Editing a nanobody against a Staphylococcus aureus acetyltransferase

The starting design was a 118-residue nanobody, modelled with its three CDRs and part of its framework lying against the ribosomal-protein-L7p-serine acetyltransferase of Staphylococcus aureus. Every structure and binding outcome described here was computed, and none was measured. Residues are numbered sequentially along each chain, without an antibody numbering scheme.

Target sequence: MFGMKVNGQITLKILEAHDTEALFNLVNRSRNSLREWLPWVDAAEQPSDTRAFIKRGLLQFADGNGFQCGIWYEGTLVGVIGLHEINHMHRKTSLGYYLDKQFEGHGIMTQAVEAFDKVLLR

Starting nanobody: QVQLQESGGGLVQAGGSLRLSCAGSGRTSGLNDMAWFRQAPGKEREFVSSIEIYTGYTVYRDSVKGRFTIARDNAANAVYLQMNSLKPEDTAVYYCAAFSAARRKGYWGQGTQVTVSS

Modelled complex:
């Protein structure tokens, strides 16, 4: 298990197959905001599509090419934060994230990004 | 700024094939997915297929599975759509798109017409 407590309310954890239903529910309630920049969101209609996303993230992690963490707020999966492109030759990477609209405005993403940078990108 | 240019559209008989190409230029680093969408007259634009840049994972709308194949040329920042066994209902303007989660932004080409005659 690879994760960390950001504070008493926020935990970041690598997404695993047993998180499939939680992530599927998050995607379902977020589709309108996500479809603007995630092309596959409308094709991800079943939990199996979400499980595939999680498996691809774990494969990226094993290859050193990135990973996807869930953002858990008081035990509820409310977002995802991950690395998408790790270019070791140019010391570059791309940070991608989304957060459930209901949880915006509480500093959750700011704290998650700060913790993510501090531990995972130093 | 990412610029996308589609090519390869045209008129083809039902049962025929076409290969669409999309070349990307500009600030292409940080892109996560490239995709094809299509829009027929009087209809909403719809997803056709996508490919994740780093994993090569592909997604297809059900109505094109087994007939269309998306592929990517990493060196050229290009994506292709091989369309086989074309049907009149595949007639549409096909749009190339690229997406960045980090920038929270999608980029779109101008489209290329595909017309399938019966």
């Amino acid at each position: 298990m690879f994760g960390m407590k950001v504070n008493g309310q926020i935990t970041l954890k690598i997404l695993e197959a047993h998180d499939t239903e939680a992530l599927f529910n998050l995607v379902n309630r977020s589709r309108n905001s996500l479809r603007e920049w995630l092309p596959w969101v409308d094709a991800a209609e079943q939990p199996s599509d979400t499980r595939a996303f999680i498996k691809r993230g774990l494969l990226q992690f094993a290859d050193g090419n990135g990973f996807q963490c869930g953002i858990w707020y008081e035990g509820t999966l409310v977002g995802v934060i991950g690395l998408h492109e790790i270019n070791h030759m140019h010391r570059k990477t791309s940070l991608g994230y989304y957060l459930d609209k209901q949880f915006e405005g509480h500093g959750i993403m700011t704290q998650a990004v700060e913790a993510f940078d501090k531990v995972l990108l130093r | 700024q990412v610029q996308l240019q589609e090519s390869g559209g045209g008129l083809v008989q039902a049962g025929g094939s076409l290969r669409l190409s999309c070349a990307g230029s500009g600030r292409t680093s940080g892109l996560n997915d490239m995709a094809w969408f299509r829009q027929a007259p009087g209809k909403e634009r719809e997803f056709v297929s996508s490919i994740e840049i780093y994993t090569g994972y592909t997604v297809y709308r059900d109505s094109v599975k087994g007939r269309f194949t998306i592929a990517r040329d990493n060196a050229a920042n290009a994506v292709y759509l091989q369309m086989n066994s074309l049907k009149p209902e595949d007639t549409a303007v096909y749009y190339c798109a690229a997406f960045s989660a980090a920038r929270r932004k999608g980029y779109w080409g101008q489209g290329t017409q595909v017309t399938v005659s019966s």

The binder's D33, A35, F37, F47, S50 and F99 gathered around P39 in a target loop. CDR2 reached a target helix, where binder E52 formed a salt bridge with R56, while binder Y54 met the strand residues H84 and E85. In CDR3, A101 and R104 rested against target W37, and R104 hydrogen-bonded to the backbone of target Y97. This design was the initial running best.

The first variant was G30→S in CDR1, where the glycine only grazed target S94. Our calculations indicated that the edit was neutral toward complex formation, and it was not kept. The variant could not be placed reliably, so any contacts of the serine were unknown.

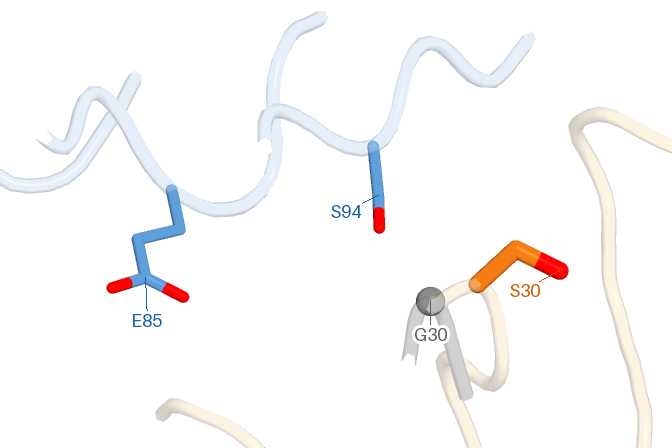
G30→S near target E85 and S94, with the old side chain gray, the new one orange and target residues blue. Here and below, any dashes link polar atoms that lie close in one sampled model; the text counts only contacts that most of the models share.

The next variant combined G30→H, Y57→D, F99→M and A102→L. Binder Y57 had leaned on target R56 and F99 on W37 and P39, while G30 and A102 had only brushed the strands. This variant was predicted to engage the target less strongly than the running best did. Its placement was uncertain. Losing two aromatic rings was a plausible cost, but the edits could not be separated.

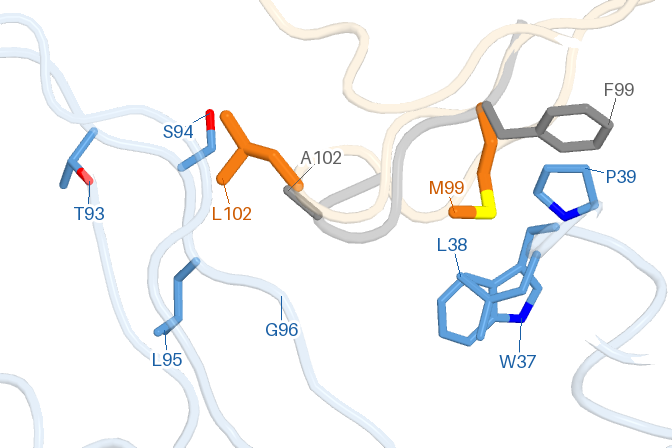
F99→M and A102→L laid onto the earlier pose, near target W37, P39, L95 and G96.

Y54→F removed the hydroxyl from a CDR2 tyrosine that lay against target H84 and E85 and hydrogen-bonded to the latter. The edit was predicted to leave the binder about as potent as the running best, and was set aside. No dependable model emerged, but the result suggested that the bond to E85 contributed little in this arrangement.

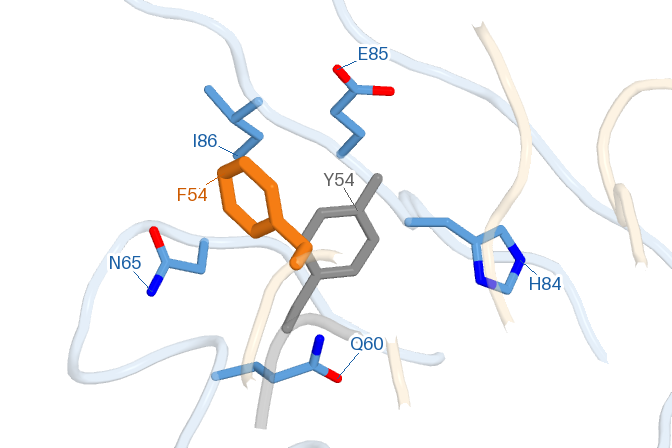
Y54→F beside target H84 and E85.

N32→S shortened a CDR1 residue that touched target H84. The binder bearing it was expected to stick about as well as the running best, which stayed unchanged. The serine's contacts were unresolved, though the asparagine's amide seemed dispensable at this stage.

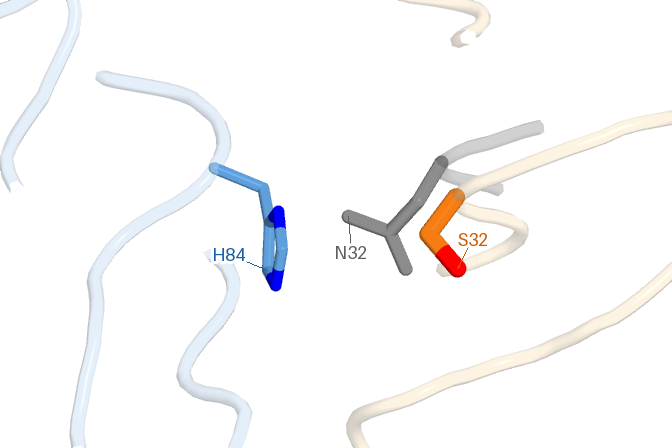
N32→S next to target H84.

S29→F, T55→G, Y57→A and F99→I came together. Binder S29 had no regular partner, T55 touched target Q60, Y57 lay on R56, and F99 covered W37 and P39. With these edits in place, predicted binding was weaker than for the running best. No trustworthy arrangement was found. The rings at 57 and 99 had again gone together, so neither could be singled out.

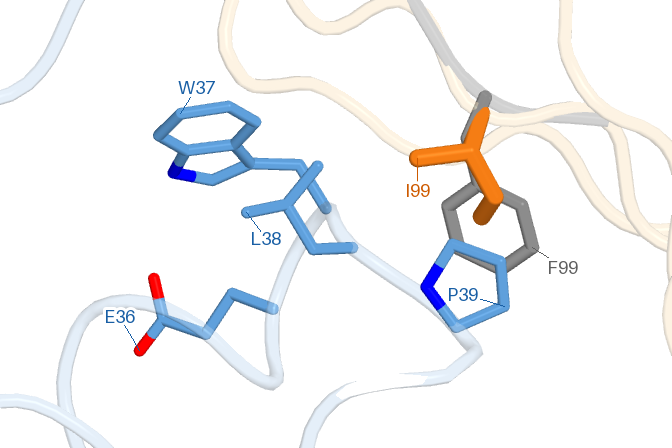
F99→I laid onto the earlier pose, beside target W37, L38 and P39.

S100→F put a large ring in CDR3, where the serine had skimmed target W37. The calculations indicated no real change in complex formation, and the edit was dropped. The ring could not be located with confidence, and nothing suggested that it had found a useful surface.

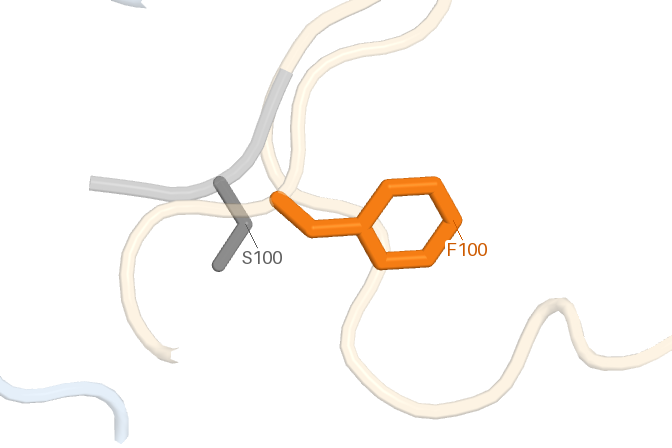
S100→F, with no target residue close enough to be drawn.

Y57→N changed only the binder tyrosine lying against target R56. The variant engaged the target less strongly than the running best in the predictions. Although it gave no reliable structure, it isolated a position where aspartate and alanine had also accompanied losses. A tyrosine offers an arginine a broad aromatic face, which these smaller side chains presumably could not replace.

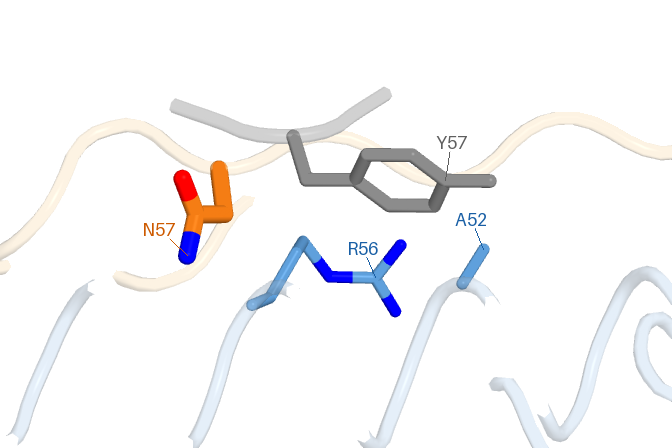
Y57→N near target A52 and R56.

Another variant carried T55→Q, Y57→Q, A102→E and R104→L. Binder T55 and Y57 had met the target helix, A102 had brushed L95 and G96, and R104 had contacted W37 and the Y97 backbone. The set was predicted to make the binder less potent than the running best, and its position on the target was unclear. Losing Y57 might have sufficed, though leucine also could not reproduce the arginine's side-chain hydrogen bond.

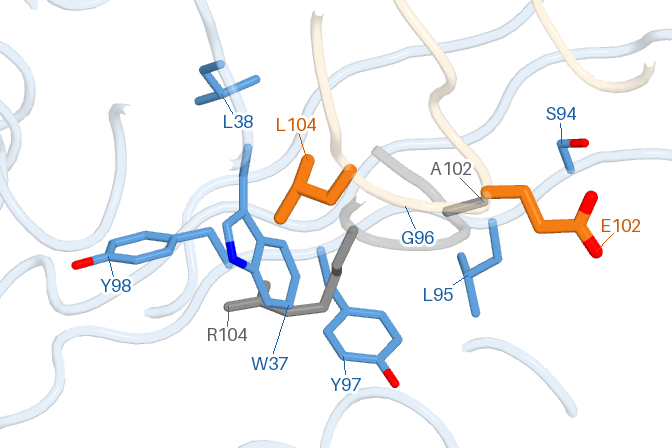
R104→L and A102→E near target W37, L95, G96 and Y97.

S50→R, E52→D, F99→N and A101→F altered CDR2 and CDR3 together. Binder S50 had touched target P39, E52 had paired with R56, F99 had covered W37 and P39, and A101 had met W37 and G96. The binder bearing these edits was predicted to stick far better, and it became the running best with all four carried forward.

The nanobody settled into a different position. Its F101 now lay among target W37, V80, H84, G96, Y97 and Y98, and its N99 against L38 and W40. Binder R50 leaned on W40 and formed a salt bridge with D49, while D52 preserved the one with R56. Binder D33, A35 and F47 left P39, D33 and F37 gained W40, and N32 reached R56. Filling a largely hydrophobic hollow with a ring while pairing charges nearby seemed a reasonable explanation, but no single edit could take the credit.

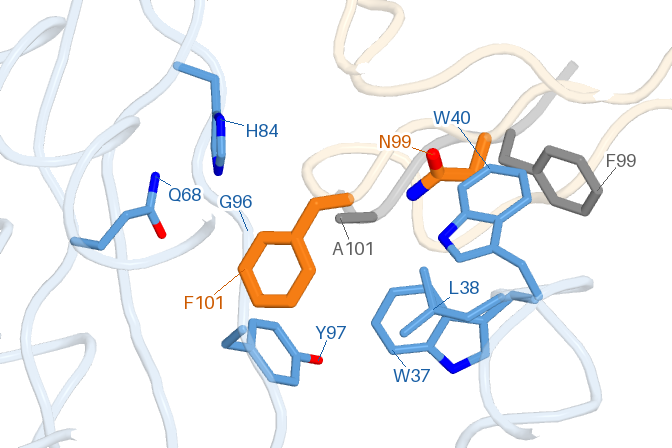
A101→F and F99→N among target W37, L38, W40, H84, G96 and Y97.

On this new background came L31→V, V59→G, F101→L and A102→G. Binder L31 had no consistent contact, V59 grazed target D49, F101 occupied the hollow, and A102 touched H84 and S94. With these in place, computed binding was weaker than for the running best. L101 met target F53 instead of the ring's partners, G102 only skimmed G96 and Y97, and V31 and G59 made no lasting contact. Binder R50 lost W40 and D49, which a new salt bridge from binder D33 to R56 evidently did not offset. Leucine may have filled the hollow poorly, although it was not tested alone.

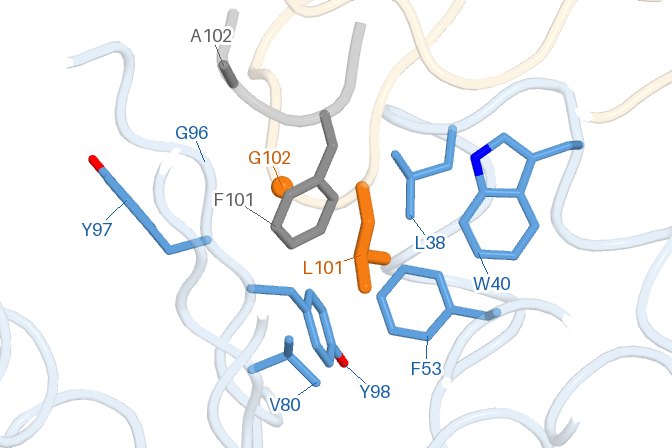
F101→L and A102→G near target W40, F53, V80, G96, Y97 and Y98.

Y54→F, Y57→A, N99→I and F101→I followed. Binder Y54 now lay along target R56, L59 and Q60 and hydrogen-bonded to D63 and N65, while Y57 bonded to D49 and touched A52. N99 and F101 held the loop and the hollow. Our calculations indicated that the combination strongly disfavored complex formation, and no credible placement remained. It removed hydrogen-bonding groups and aromatic surface at once. The earlier tolerance of Y54→F need not have carried over, since that tyrosine had changed partners.

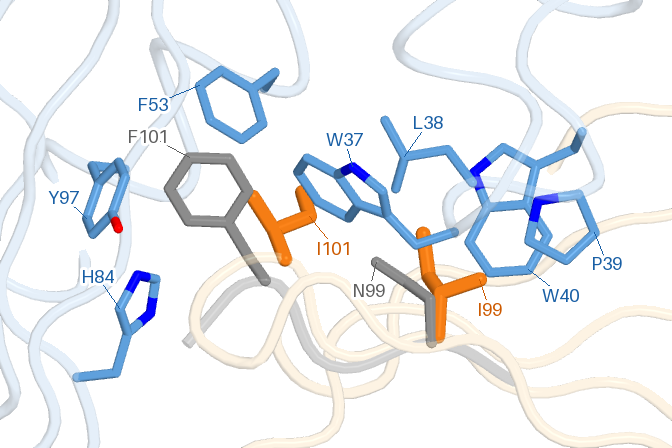
F101→I and N99→I laid onto the earlier pose, near target W37, L38, W40, H84 and Y97.

D33→F replaced a small CDR1 acid that sat against target W40. This variant was predicted to engage the target far less strongly than the running best did. It could not be modelled dependably, so the cause was a matter of inference. A ring may have crowded W40, or the negative charge may have been useful near target R56.

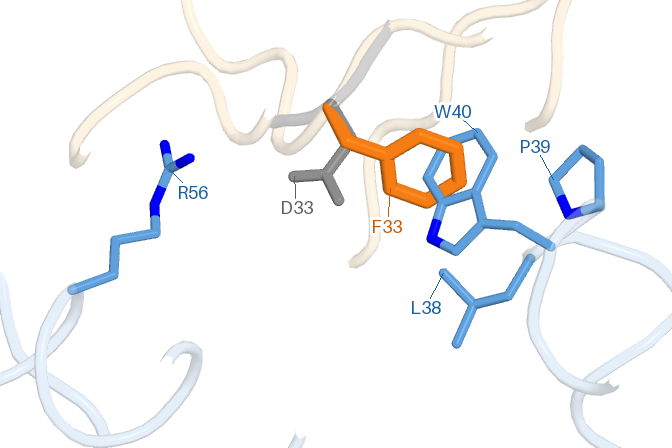
D33→F laid onto the earlier pose, near target P39, W40 and R56.

L31→F, N32→R, D52→N and S100→L were made together. Binder N32 and D52 both contacted target R56, the latter through a salt bridge, whereas L31 had no stable partner and S100 brushed W37. The predictions suggested a far less potent binder than the running best, with no well-defined complex. Neutralizing the acid while bringing another arginine toward R56 would be electrostatically unfavorable, though the two bulky hydrophobic edits may also have contributed.

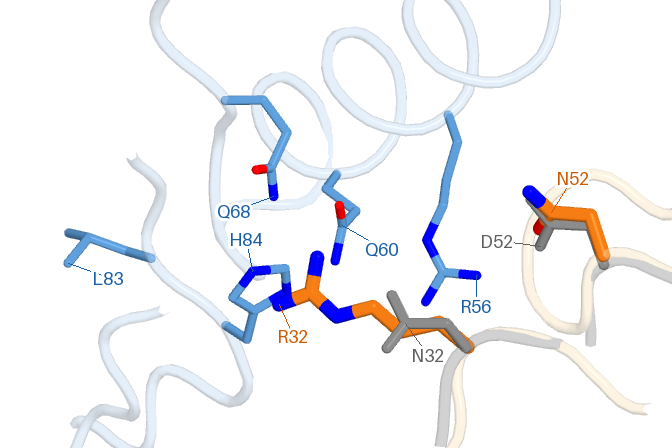
N32→R and D52→N laid onto the earlier pose, near target R56, Q60 and H84.

G106→A added a methyl group in CDR3, where the glycine had just reached target W37. The binder bearing it was predicted to stick better, and it became the running best. A106 nestled against target W37 and P39. Binder N99 gave up L38 and gained a hydrogen bond to the W37 backbone, R50 switched its salt bridge from D49 to E45, and F101 lost W37. The methyl probably filled a small nonpolar gap, and it may also have stiffened the binder's loop.

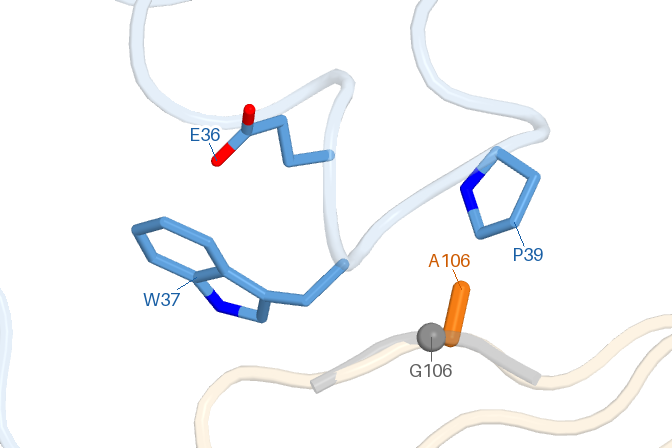
G106→A beside target E36, W37 and P39.

S29→L, R50→S, Y54→I and K105→R came next. Binder R50 had held target W40 and E45, and Y54 had spanned the helix and bonded to D63 and N65. S29 only grazed target E85, and K105 only E36 and W37. With these edits in place, predicted binding was far weaker than for the running best, and the binder's position was unresolved. The likeliest costs lay at 50 and 54, since serine cannot form a salt bridge and isoleucine has neither ring nor hydroxyl.

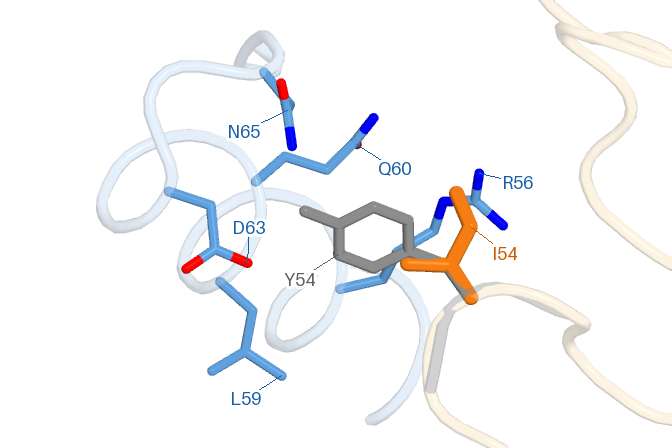
Y54→I laid onto the earlier pose, near target R56, L59, Q60, D63 and N65.

A102→S added a hydroxyl to a binder residue touching target H84. The calculations found it neutral toward complex formation, so the alanine stayed. The serine kept H84 and reached S94, and binder Y54 drew closer to N65. These extra contacts brought no apparent benefit, suggesting that either small side chain suited the site.

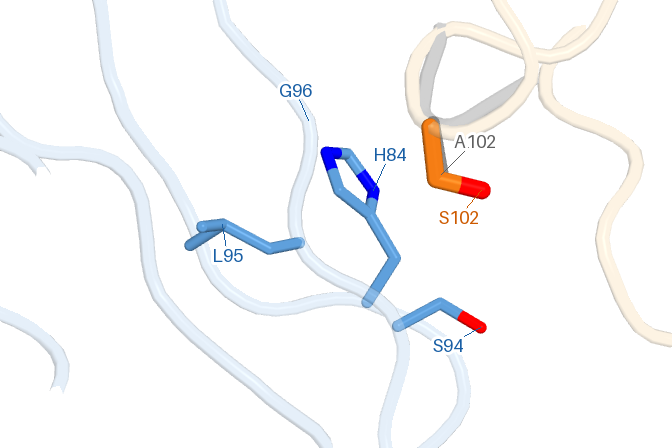
A102→S near target H84, S94, L95 and G96.

T55→S removed a methyl group from a CDR2 residue resting on target R56. The variant was predicted to engage the target far less strongly than the running best did. The nanobody moved, bringing S55 against target H84. Binder D52 bonded to H84, Y54 met S94 and Y57 bonded to R56, but N32 lost its contact and backbone hydrogen bond with R56, and R50 lost its salt bridge to E45. The branched threonine may have helped hold CDR2 in register, though the contacts did not fully explain so large an effect.

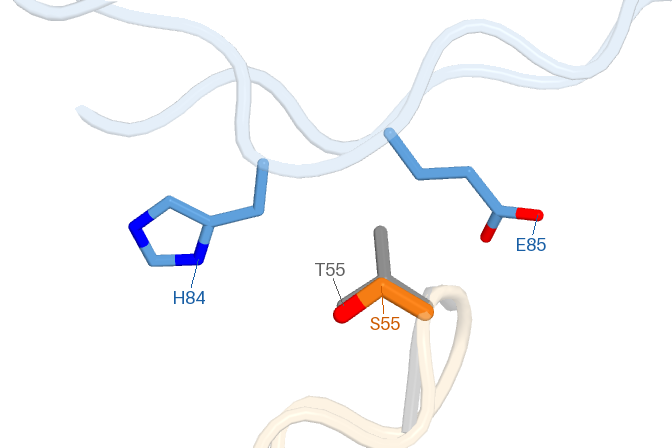
T55→S near target H84 and E85, with the old binder laid onto the new pose.

The best design overall therefore carried S50→R, E52→D, F99→N, A101→F and G106→A. Its predicted binding was far better than that of the start, with moderate confidence in the modelled interface.

Final nanobody: QVQLQESGGGLVQAGGSLRLSCAGSGRTSGLNDMAWFRQAPGKEREFVSRIDIYTGYTVYRDSVKGRFTIARDNAANAVYLQMNSLKPEDTAVYYCAANSFARRKAYWGQGTQVTVSS

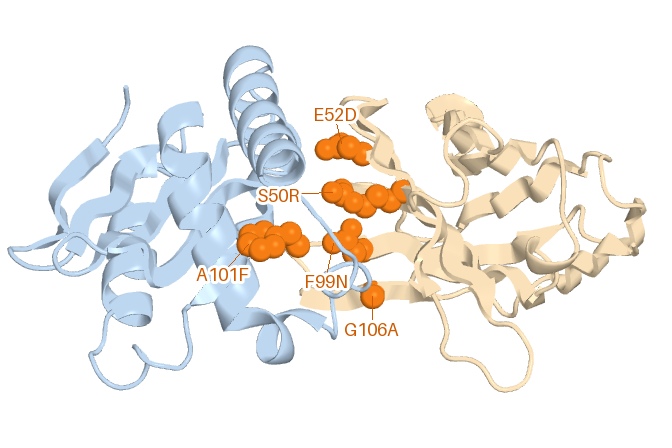
The whole final complex, with the target pale blue, the binder pale orange and the side chains that differ from the start as orange spheres.

On the target's W37–W40 loop, the predictions favored a close fit, with a small nonpolar alanine at binder 106, an asparagine at 99 bonding to the backbone, and an aspartate at 33 beside W40, backed by framework F37, F47 and W108. At the strands, they favored an aromatic ring at binder 101 against V80, H84 and G96 through Y98, a small neighbor at 102, and R104 bonding to the Y97 backbone. Around the helix, they favored an acid at binder 52 facing R56, flanked by N32 and T55, hydrogen-bonding tyrosines at 54 and 57, and an arginine at 50 reaching a nearby target acid.

The clearest things to avoid, each predicted to be costly on its own, were phenylalanine at binder 33, serine at 55 and, in the starting arrangement, asparagine at 57. Aliphatic replacements for F101, loss of R50 or Y54, and a more positive surface facing target R56 also looked unfavorable, though that evidence came only from combined edits.